# Tuning a nanobody against a HicA family toxin

The target was a HicA family toxin from a type II toxin-antitoxin system of Actinomycetes, possibly a single domain of the protein. Its site comprised the ends of two helices, the loops beside them and short stretches of strand.

Target sequence: MTKRQKLLRNIRRQAKKTGVSYRETEGGRHTIVHLGIGRPVPIPRHNEIPERTTEAIYKETEEYLGKRWWKQ

Starting nanobody (VHH): EVQLVESGGGVVQPGGSLRLSCAASGFTFSTQATYWYRQAAGIERELIASIYPTGKTKYADSVKGRFTISRDNSENTMYLQMNSLRAEDTGLYYCVKLTRVSVSRSDYPPPGHWGQGTLVTVSS

The two are predicted to dock like this:
Amino acid sequence: MTKRQKLLRNIRRQAKKTGVSYRETEGGRHTIVHLGIGRPVPIPRHNEIPERTTEAIYKETEEYLGKRWWKQ
Amino acid sequence: EVQLVESGGGVVQPGGSLRLSCAASGFTFSTQATYWYRQAAGIERELIASIYPTGKTKYADSVKGRFTISRDNSENTMYLQMNSLRAEDTGLYYCVKLTRVSVSRSDYPPPGHWGQGTLVTVSS
Repeated sequence: MTKRQKLLRNIRRQAKKTGVSYRETEGGRHTIVHLGIGRPVPIPRHNEIPERTTEAIYKETEEYLGKRWWKQ
Repeated sequence: EVQLVESGGGVVQPGGSLRLSCAASGFTFSTQATYWYRQAAGIERELIASIYPTGKTKYADSVKGRFTISRDNSENTMYLQMNSLRAEDTGLYYCVKLTRVSVSRSDYPPPGHWGQGTLVTVSS
């Protein structure tokens, strides 16, 4: 399980490092992360996020933020 | 110190082409996402093209298929090739490197290093 706030913090931190536009909007069951033009990335509002879902979210950000950026 | 300087704007007929350049100092394009925005009179600045550190490019629907963003890392220059220009493409064109994460629309235009803009006029 990964804490939602850690997941969001990691994405925001990488966006700042690379100059990628970052915005959040609120959907029904998700926070919607916008990384500029393109498909937004939905983040569940649960405090804890399953590792499979966390990995899928990171992979959706990969084309914007860098290949495997979360794996150092 | 980060600076961006746009050039290549001018007057062109509908259907024509222009190539805009963005020369940068203080950073390298290969490590940063960078963007082209445009602003027509009386309208907010519009994000029209982006190039990400991965080399991935994205375009607003209004320019997709007509405009191409690219960069030449050896010259530290970003480009916007504009083809099939239309009257509605008239405006001031900016290149920008963003500096801060924005979590709301109240950060519009987004914080960043903006050039002064280069004017493109499409008229018959």

Every binding effect described here, like every structure, was computed rather than measured. Each variant was built on and compared with the best design so far, called the template. Numbering runs sequentially along each chain, without an antibody scheme, and all replacements were in the binder.

## Around the target's G19 and S21

If L98A were made in CDR3, binding to the target would probably be compromised. The leucine had rested against target S21, whereas alanine only grazed target G19 and S21. Binder Y52 gained a hydrogen bond to the target's I37 backbone, but that apparently did not repay the lost packing, and L98 stayed.

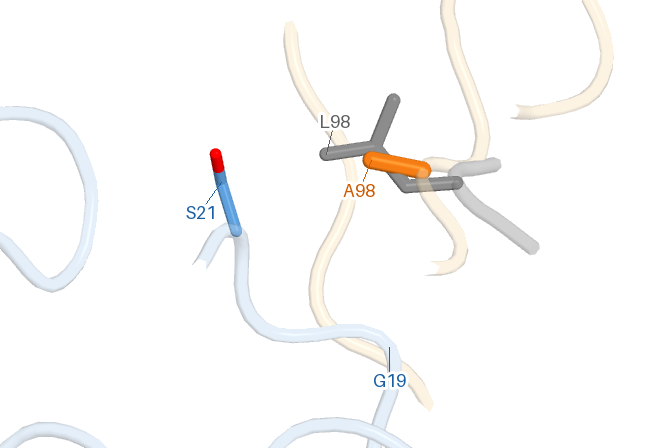
L98A beside target G19 and S21, with the old side chain in gray, the new one in orange and target residues in blue. Each close-up shows one of several predicted models, with close polar atoms joined by dashes; the text goes by what most predictions agree on, which may be fewer bonds.

The predicted interaction between the target and the Y35F variant suffered badly. In the template, this CDR1 tyrosine hydrogen-bonded to the backbone of target G19 and S21; the variant could not be placed reliably on the target. Phenylalanine lacks only the hydroxyl, which suggested that those bonds anchored the interface.

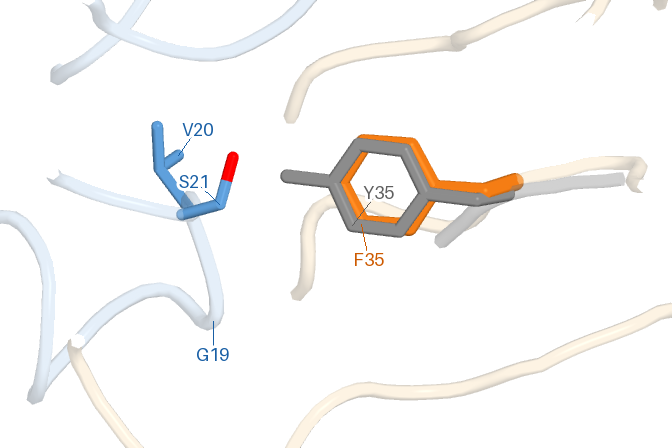
Y35F with target G19, V20 and S21.

## The helix ends

Tried T54N/K56F in CDR2; modelled binding dropped sharply. T54 had hydrogen-bonded to the backbone of target E63 and lain against target G66, while K56 only brushed target E63. No dependable complex emerged. Losing the threonine's bond was a plausible cause, but the two replacements could not be judged separately.

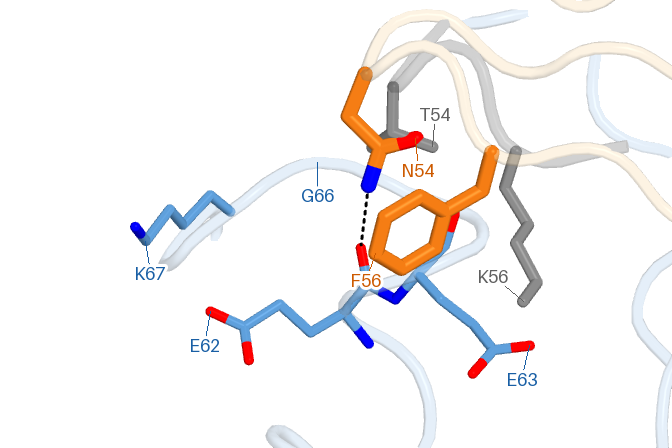
T54N/K56F with target E62, E63, G66 and K67.

If Q32H/P53N were made, binding would probably be severely compromised. Q32 in CDR1 and P53 in CDR2 had both leaned on target T18, and the glutamine also bonded to the target's K17 backbone. The variant's placement was too uncertain to read new contacts, so either replacement might have upset the fit at this helix end.

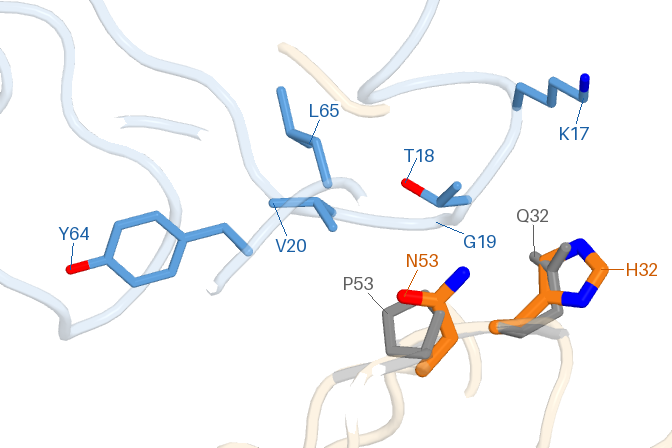
Q32H/P53N with target K17, T18, G19, V20, Y64 and L65.

The predicted interaction between the target and the P53I variant benefited. Proline had packed against target T18 alone, while isoleucine also reached target L65 and G66, and binder K56 settled against target E63. A larger hydrophobic side chain seemed to bridge the two helix ends. P53I entered the template.

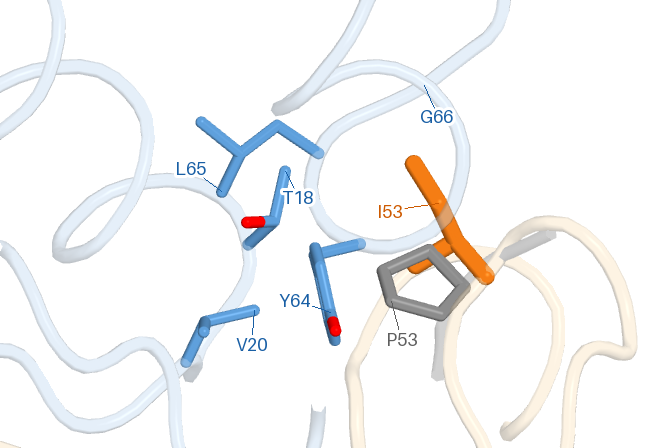
P53I with target T18, V20, Y64, L65 and G66.

Tried T54Y/S102W; binding dropped, per the model. In CDR2, tyrosine kept contact with target G66 but gave up threonine's packing and backbone hydrogen bond at target E63. Binder I53 also came away from target L65 and G66. In CDR3, tryptophan lay against target Y22, which serine had hardly reached, but the losses apparently outweighed this. Neither replacement was kept.

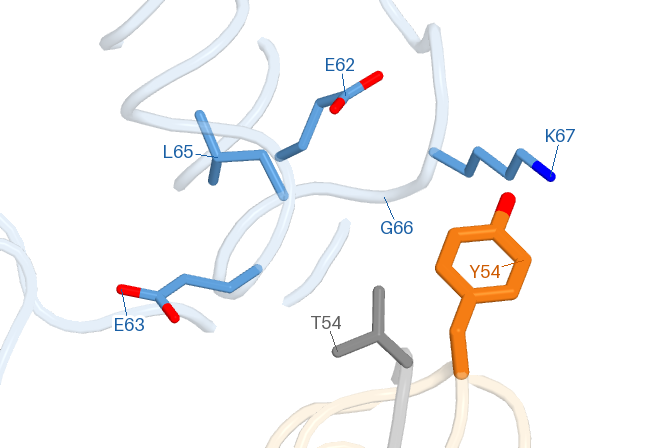
T54Y with target E62, E63, L65, G66 and K67.

## CDR2 and the target's I37 loop

If Y59H were made, binding would probably be about the same. Tyrosine and histidine both just skimmed target I37, so this CDR2 position seemed peripheral. The template kept Y59.

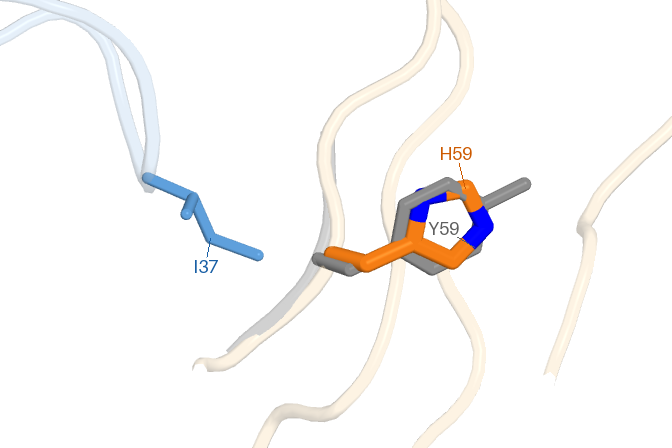
Y59H with target I37.

The computed interaction with the target benefited from K58D/S102T. In CDR2, K58 had formed a salt bridge with target E63 and packed against target I37, G38 and Y64. Aspartate gave up the bridge, kept the I37 contact and hydrogen-bonded to the G38 backbone, a natural role for a short carboxylate beside a loop. Binder Y52 moved its backbone bond from target L35 to I37, and binder K56 gained contact with target Y64.

In CDR3, threonine touched the target only lightly, as serine had. The contacts therefore changed most around position 58, but no variant isolated either replacement. Both joined the template.

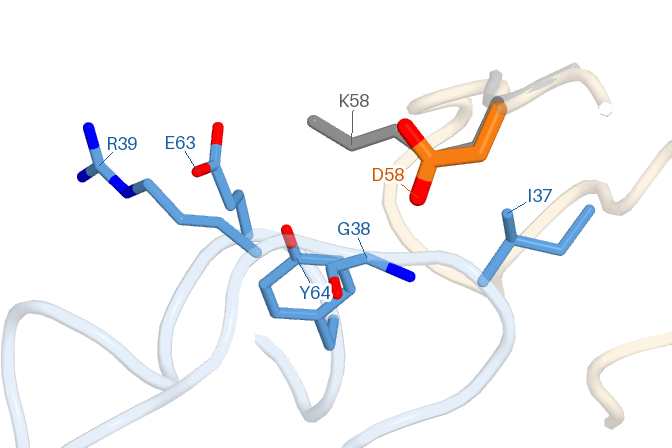
K58D with target I37, G38, R39, E63 and Y64.

Tried S50W/L98Q; predicted binding fell steeply. Tryptophan in CDR2 pressed against target I37, which serine had scarcely reached, while glutamine in CDR3 lost leucine's packing against target S21. Binder A33 also lost contact with target V20, and binder Y35 and Y52 lost their backbone bonds to target S21 and I37, respectively. Bulk at 50, polarity at 98 or both may have unseated the binder.

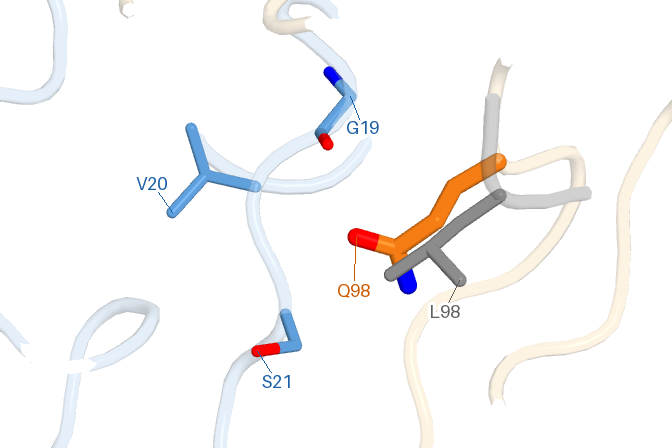
L98Q with target G19, V20 and S21.

If Y52I/I53N were made in CDR2, binding would probably be greatly weakened. Y52 had lain against target V20, G36 and Y64 and bonded to the target's I37 backbone, while I53 covered target T18, L65 and G66. No trustworthy arrangement was found for the variant. Removing an aromatic ring and its hydrophobic neighbour together likely cost too much packing, though the share of each was unclear.

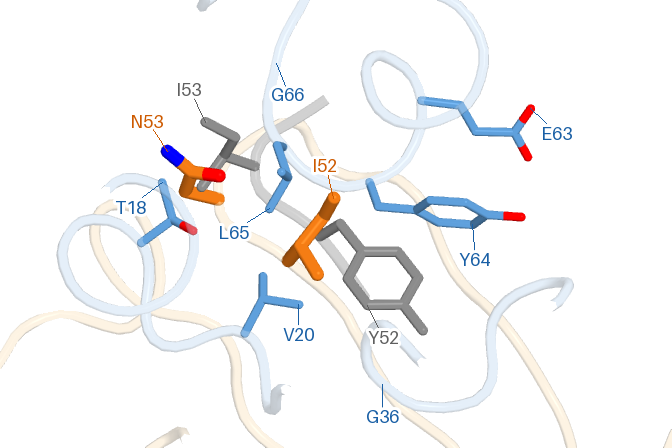
Y52I/I53N with target T18, V20, G36 and E63 to G66.

The modelled interaction between the target and the S50Q variant benefited. Where serine had only brushed target I37, glutamine packed against target G36 and I37 and hydrogen-bonded to the I37 backbone. Binder Y52 switched from that backbone to those of target L35 and G38, and binder D58 closed against G38, although binder I53 lost target G66. Glutamine apparently had the reach and polarity to extend the bonding along this loop, and S50Q was carried forward.

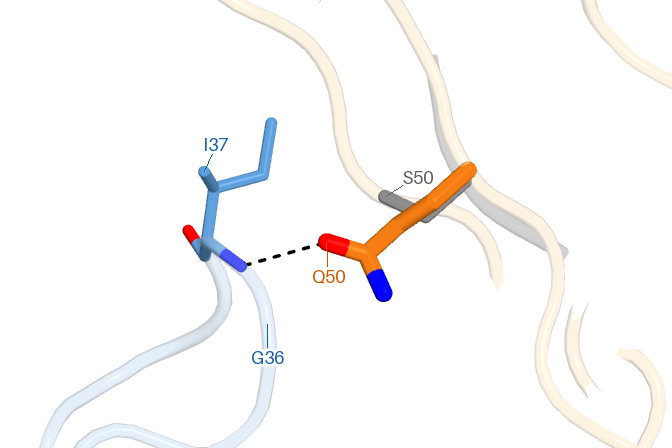
S50Q with target G36 and I37.

## The target's first helix and the nearby loops

Tried V101E in CDR3; binding dropped, per the model. Valine had nestled among target A15, K16, G19 and V20. Glutamate kept the main-chain bond to target Y22, lay along target R12, K16 and Y22, and formed a salt bridge with R12. However, binder T102 lost its packing against target R12 and Y22, and binder D58 against target G38. The charge pair seemed a poor trade for a snug fit.

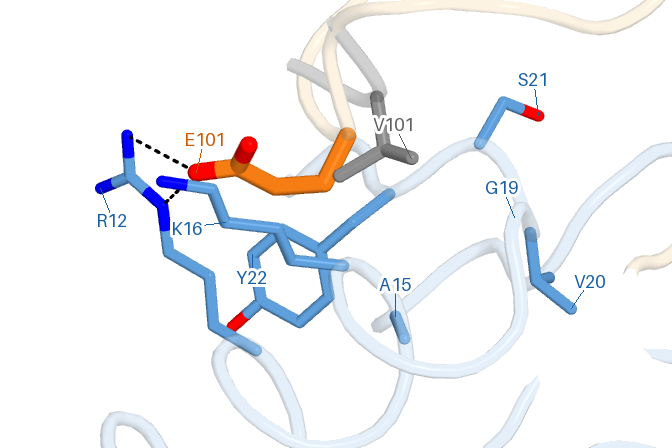
V101E with target R12, A15, K16 and G19 to Y22.

If Q32D were made in CDR1, binding would probably be compromised. Glutamine had hydrogen-bonded to the backbone of target K17, whereas aspartate merely grazed target T18 and G19. Binder T102 again slipped off target R12 and Y22. Aspartate is shorter and cannot donate a hydrogen bond, which likely made it a poor partner for the carbonyls at a helix end.

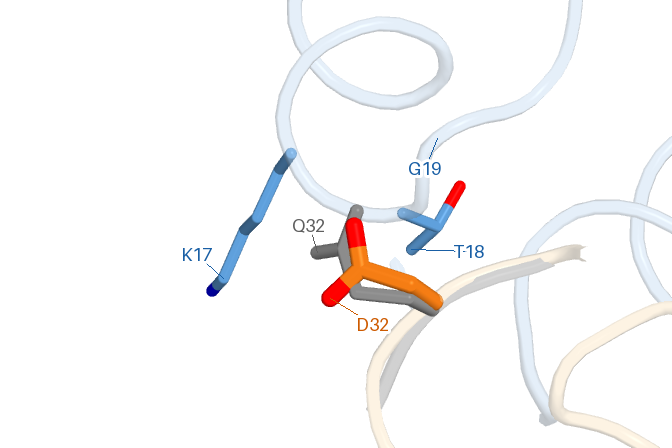
Q32D with target K17, T18 and G19.

The predicted interaction between the target and the Q50R variant suffered. Arginine kept contact with target G36 and bonded to target S21, but gave up glutamine's hold on target I37. Binder framework residue L47 also left I37, and target G38 lost its bond from binder Y52 and its packing with binder D58. A salt bridge from binder K56 to target E63 and a bond from D58 to the target's I37 backbone apparently did not make up for this, so Q50 stayed.

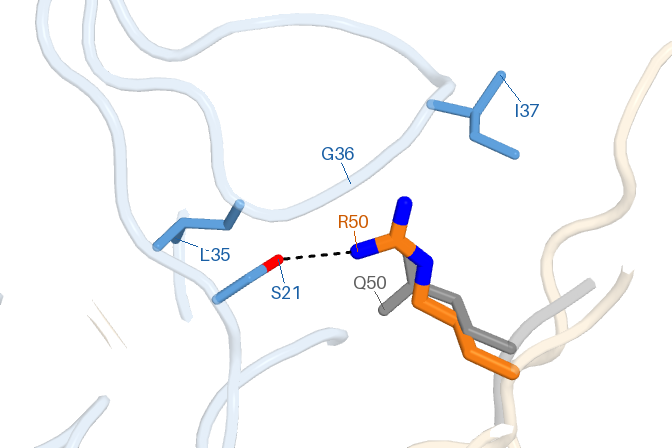
Q50R with target S21, L35, G36 and I37.

Tried V101T; modelled binding held steady. Threonine, branched like valine, kept the packing against target A15, K16, G19 and V20 and the main-chain bond to target Y22. Binder A33 gained contact with target G19, binder K56 a salt bridge with target E63 and binder V103 a main-chain bond with target Y22, while binder T102 lost its Y22 packing. Shape seemed to matter more here than strict hydrophobicity. The template kept valine.

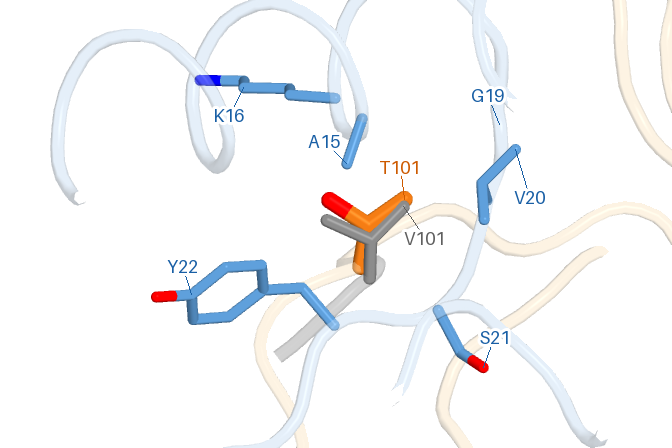
V101T with target A15, K16 and G19 to Y22.

## Along CDR1 and CDR2

If T31S were made, binding would probably be essentially untouched. Both residues sat at the edge of CDR1's reach to target K17 and T18, so the methyl group likely had little to do. T31 remained.

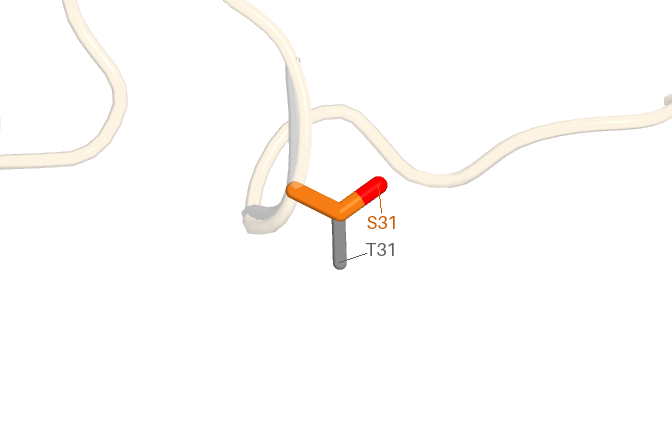
T31S, with no target residue near enough to be drawn.

The computed interaction between the target and the Y59T variant was largely unaffected. Threonine made the same glancing contact with target I37 as tyrosine and histidine had, again suggesting a position on the rim. It was not adopted.

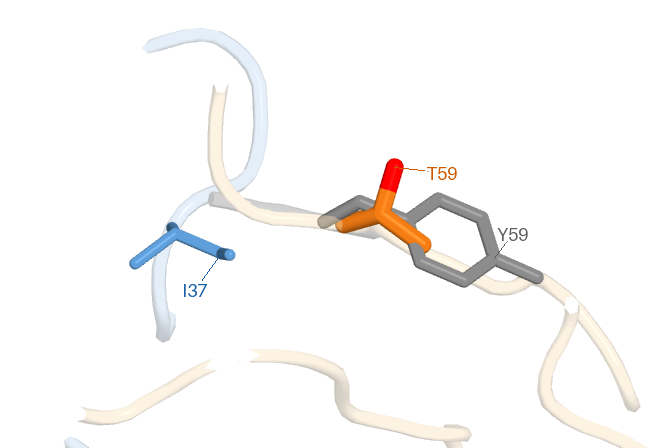
Y59T with target I37.

Tried Y52L; predicted binding dropped. Leucine still met target Y64 but lost tyrosine's packing against target V20 and its bonds to the backbone of target L35 and G38. Binder A33 gained contact with target G19, and binder T102 lost target R12. Hydrophobicity alone apparently could not stand in for a ring tipped with a hydroxyl, so Y52 stayed.

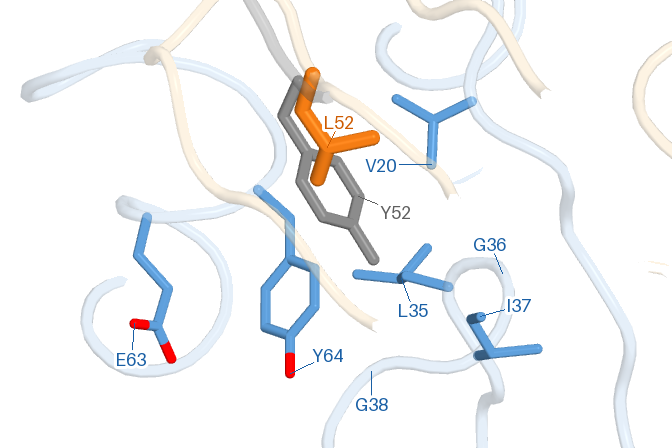
Y52L with target V20, L35 to G38, E63 and Y64.

## The whole interface

The best design carried S50Q/P53I/K58D/S102T. It was predicted to bind far better than the starting nanobody, and its interface was modelled with confidence.

Final sequence: EVQLVESGGGVVQPGGSLRLSCAASGFTFSTQATYWYRQAAGIERELIAQIYITGKTDYADSVKGRFTISRDNSENTMYLQMNSLRAEDTGLYYCVKLTRVTVSRSDYPPPGHWGQGTLVTVSS

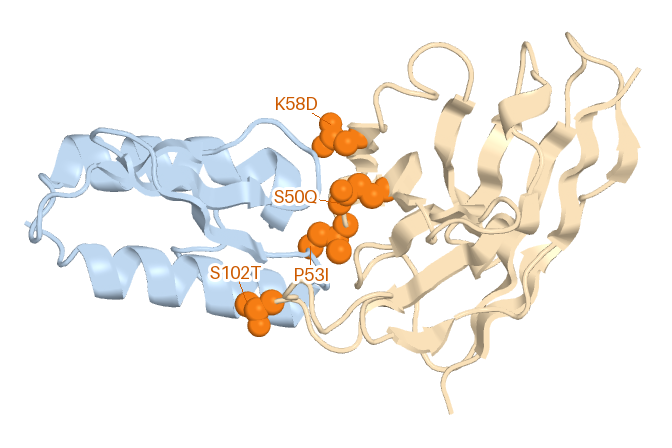
The final complex, with the target in pale blue, the binder in pale orange and side chains that differ from the start as orange spheres.

Above all, the predictions favored a binder that hydrogen-bonded to the target's exposed backbone. In CDR1, that meant glutamine at 32 for target K17, the main chain of A33 for target T18, and tyrosine at 35 for target G19 and S21. In CDR2, glutamine at 50, tyrosine at 52 and aspartate at 58 held the target's L35 to G38 stretch, and threonine at 54 held target E63. Positions 54 and 58, like 102, were only changed in pairs, so their preferences were less certain.

Around those bonds, the predictions favored well-fitted packing: isoleucine at 53 between the helix ends, leucine at 98 against target S21, and a small branched residue, valine or threonine, at 101. Binder positions 31 and 59 tolerated the replacements tried.

They disfavored losing either anchoring tyrosine, shortening 32 or 98, and placing arginine at 50 or glutamate at 101. Large aromatics at 50, 54, 56 or 102 appeared only in paired variants that fared worse. New salt bridges were no reliable route to better predicted binding, particularly when they came at the expense of backbone bonds or close packing.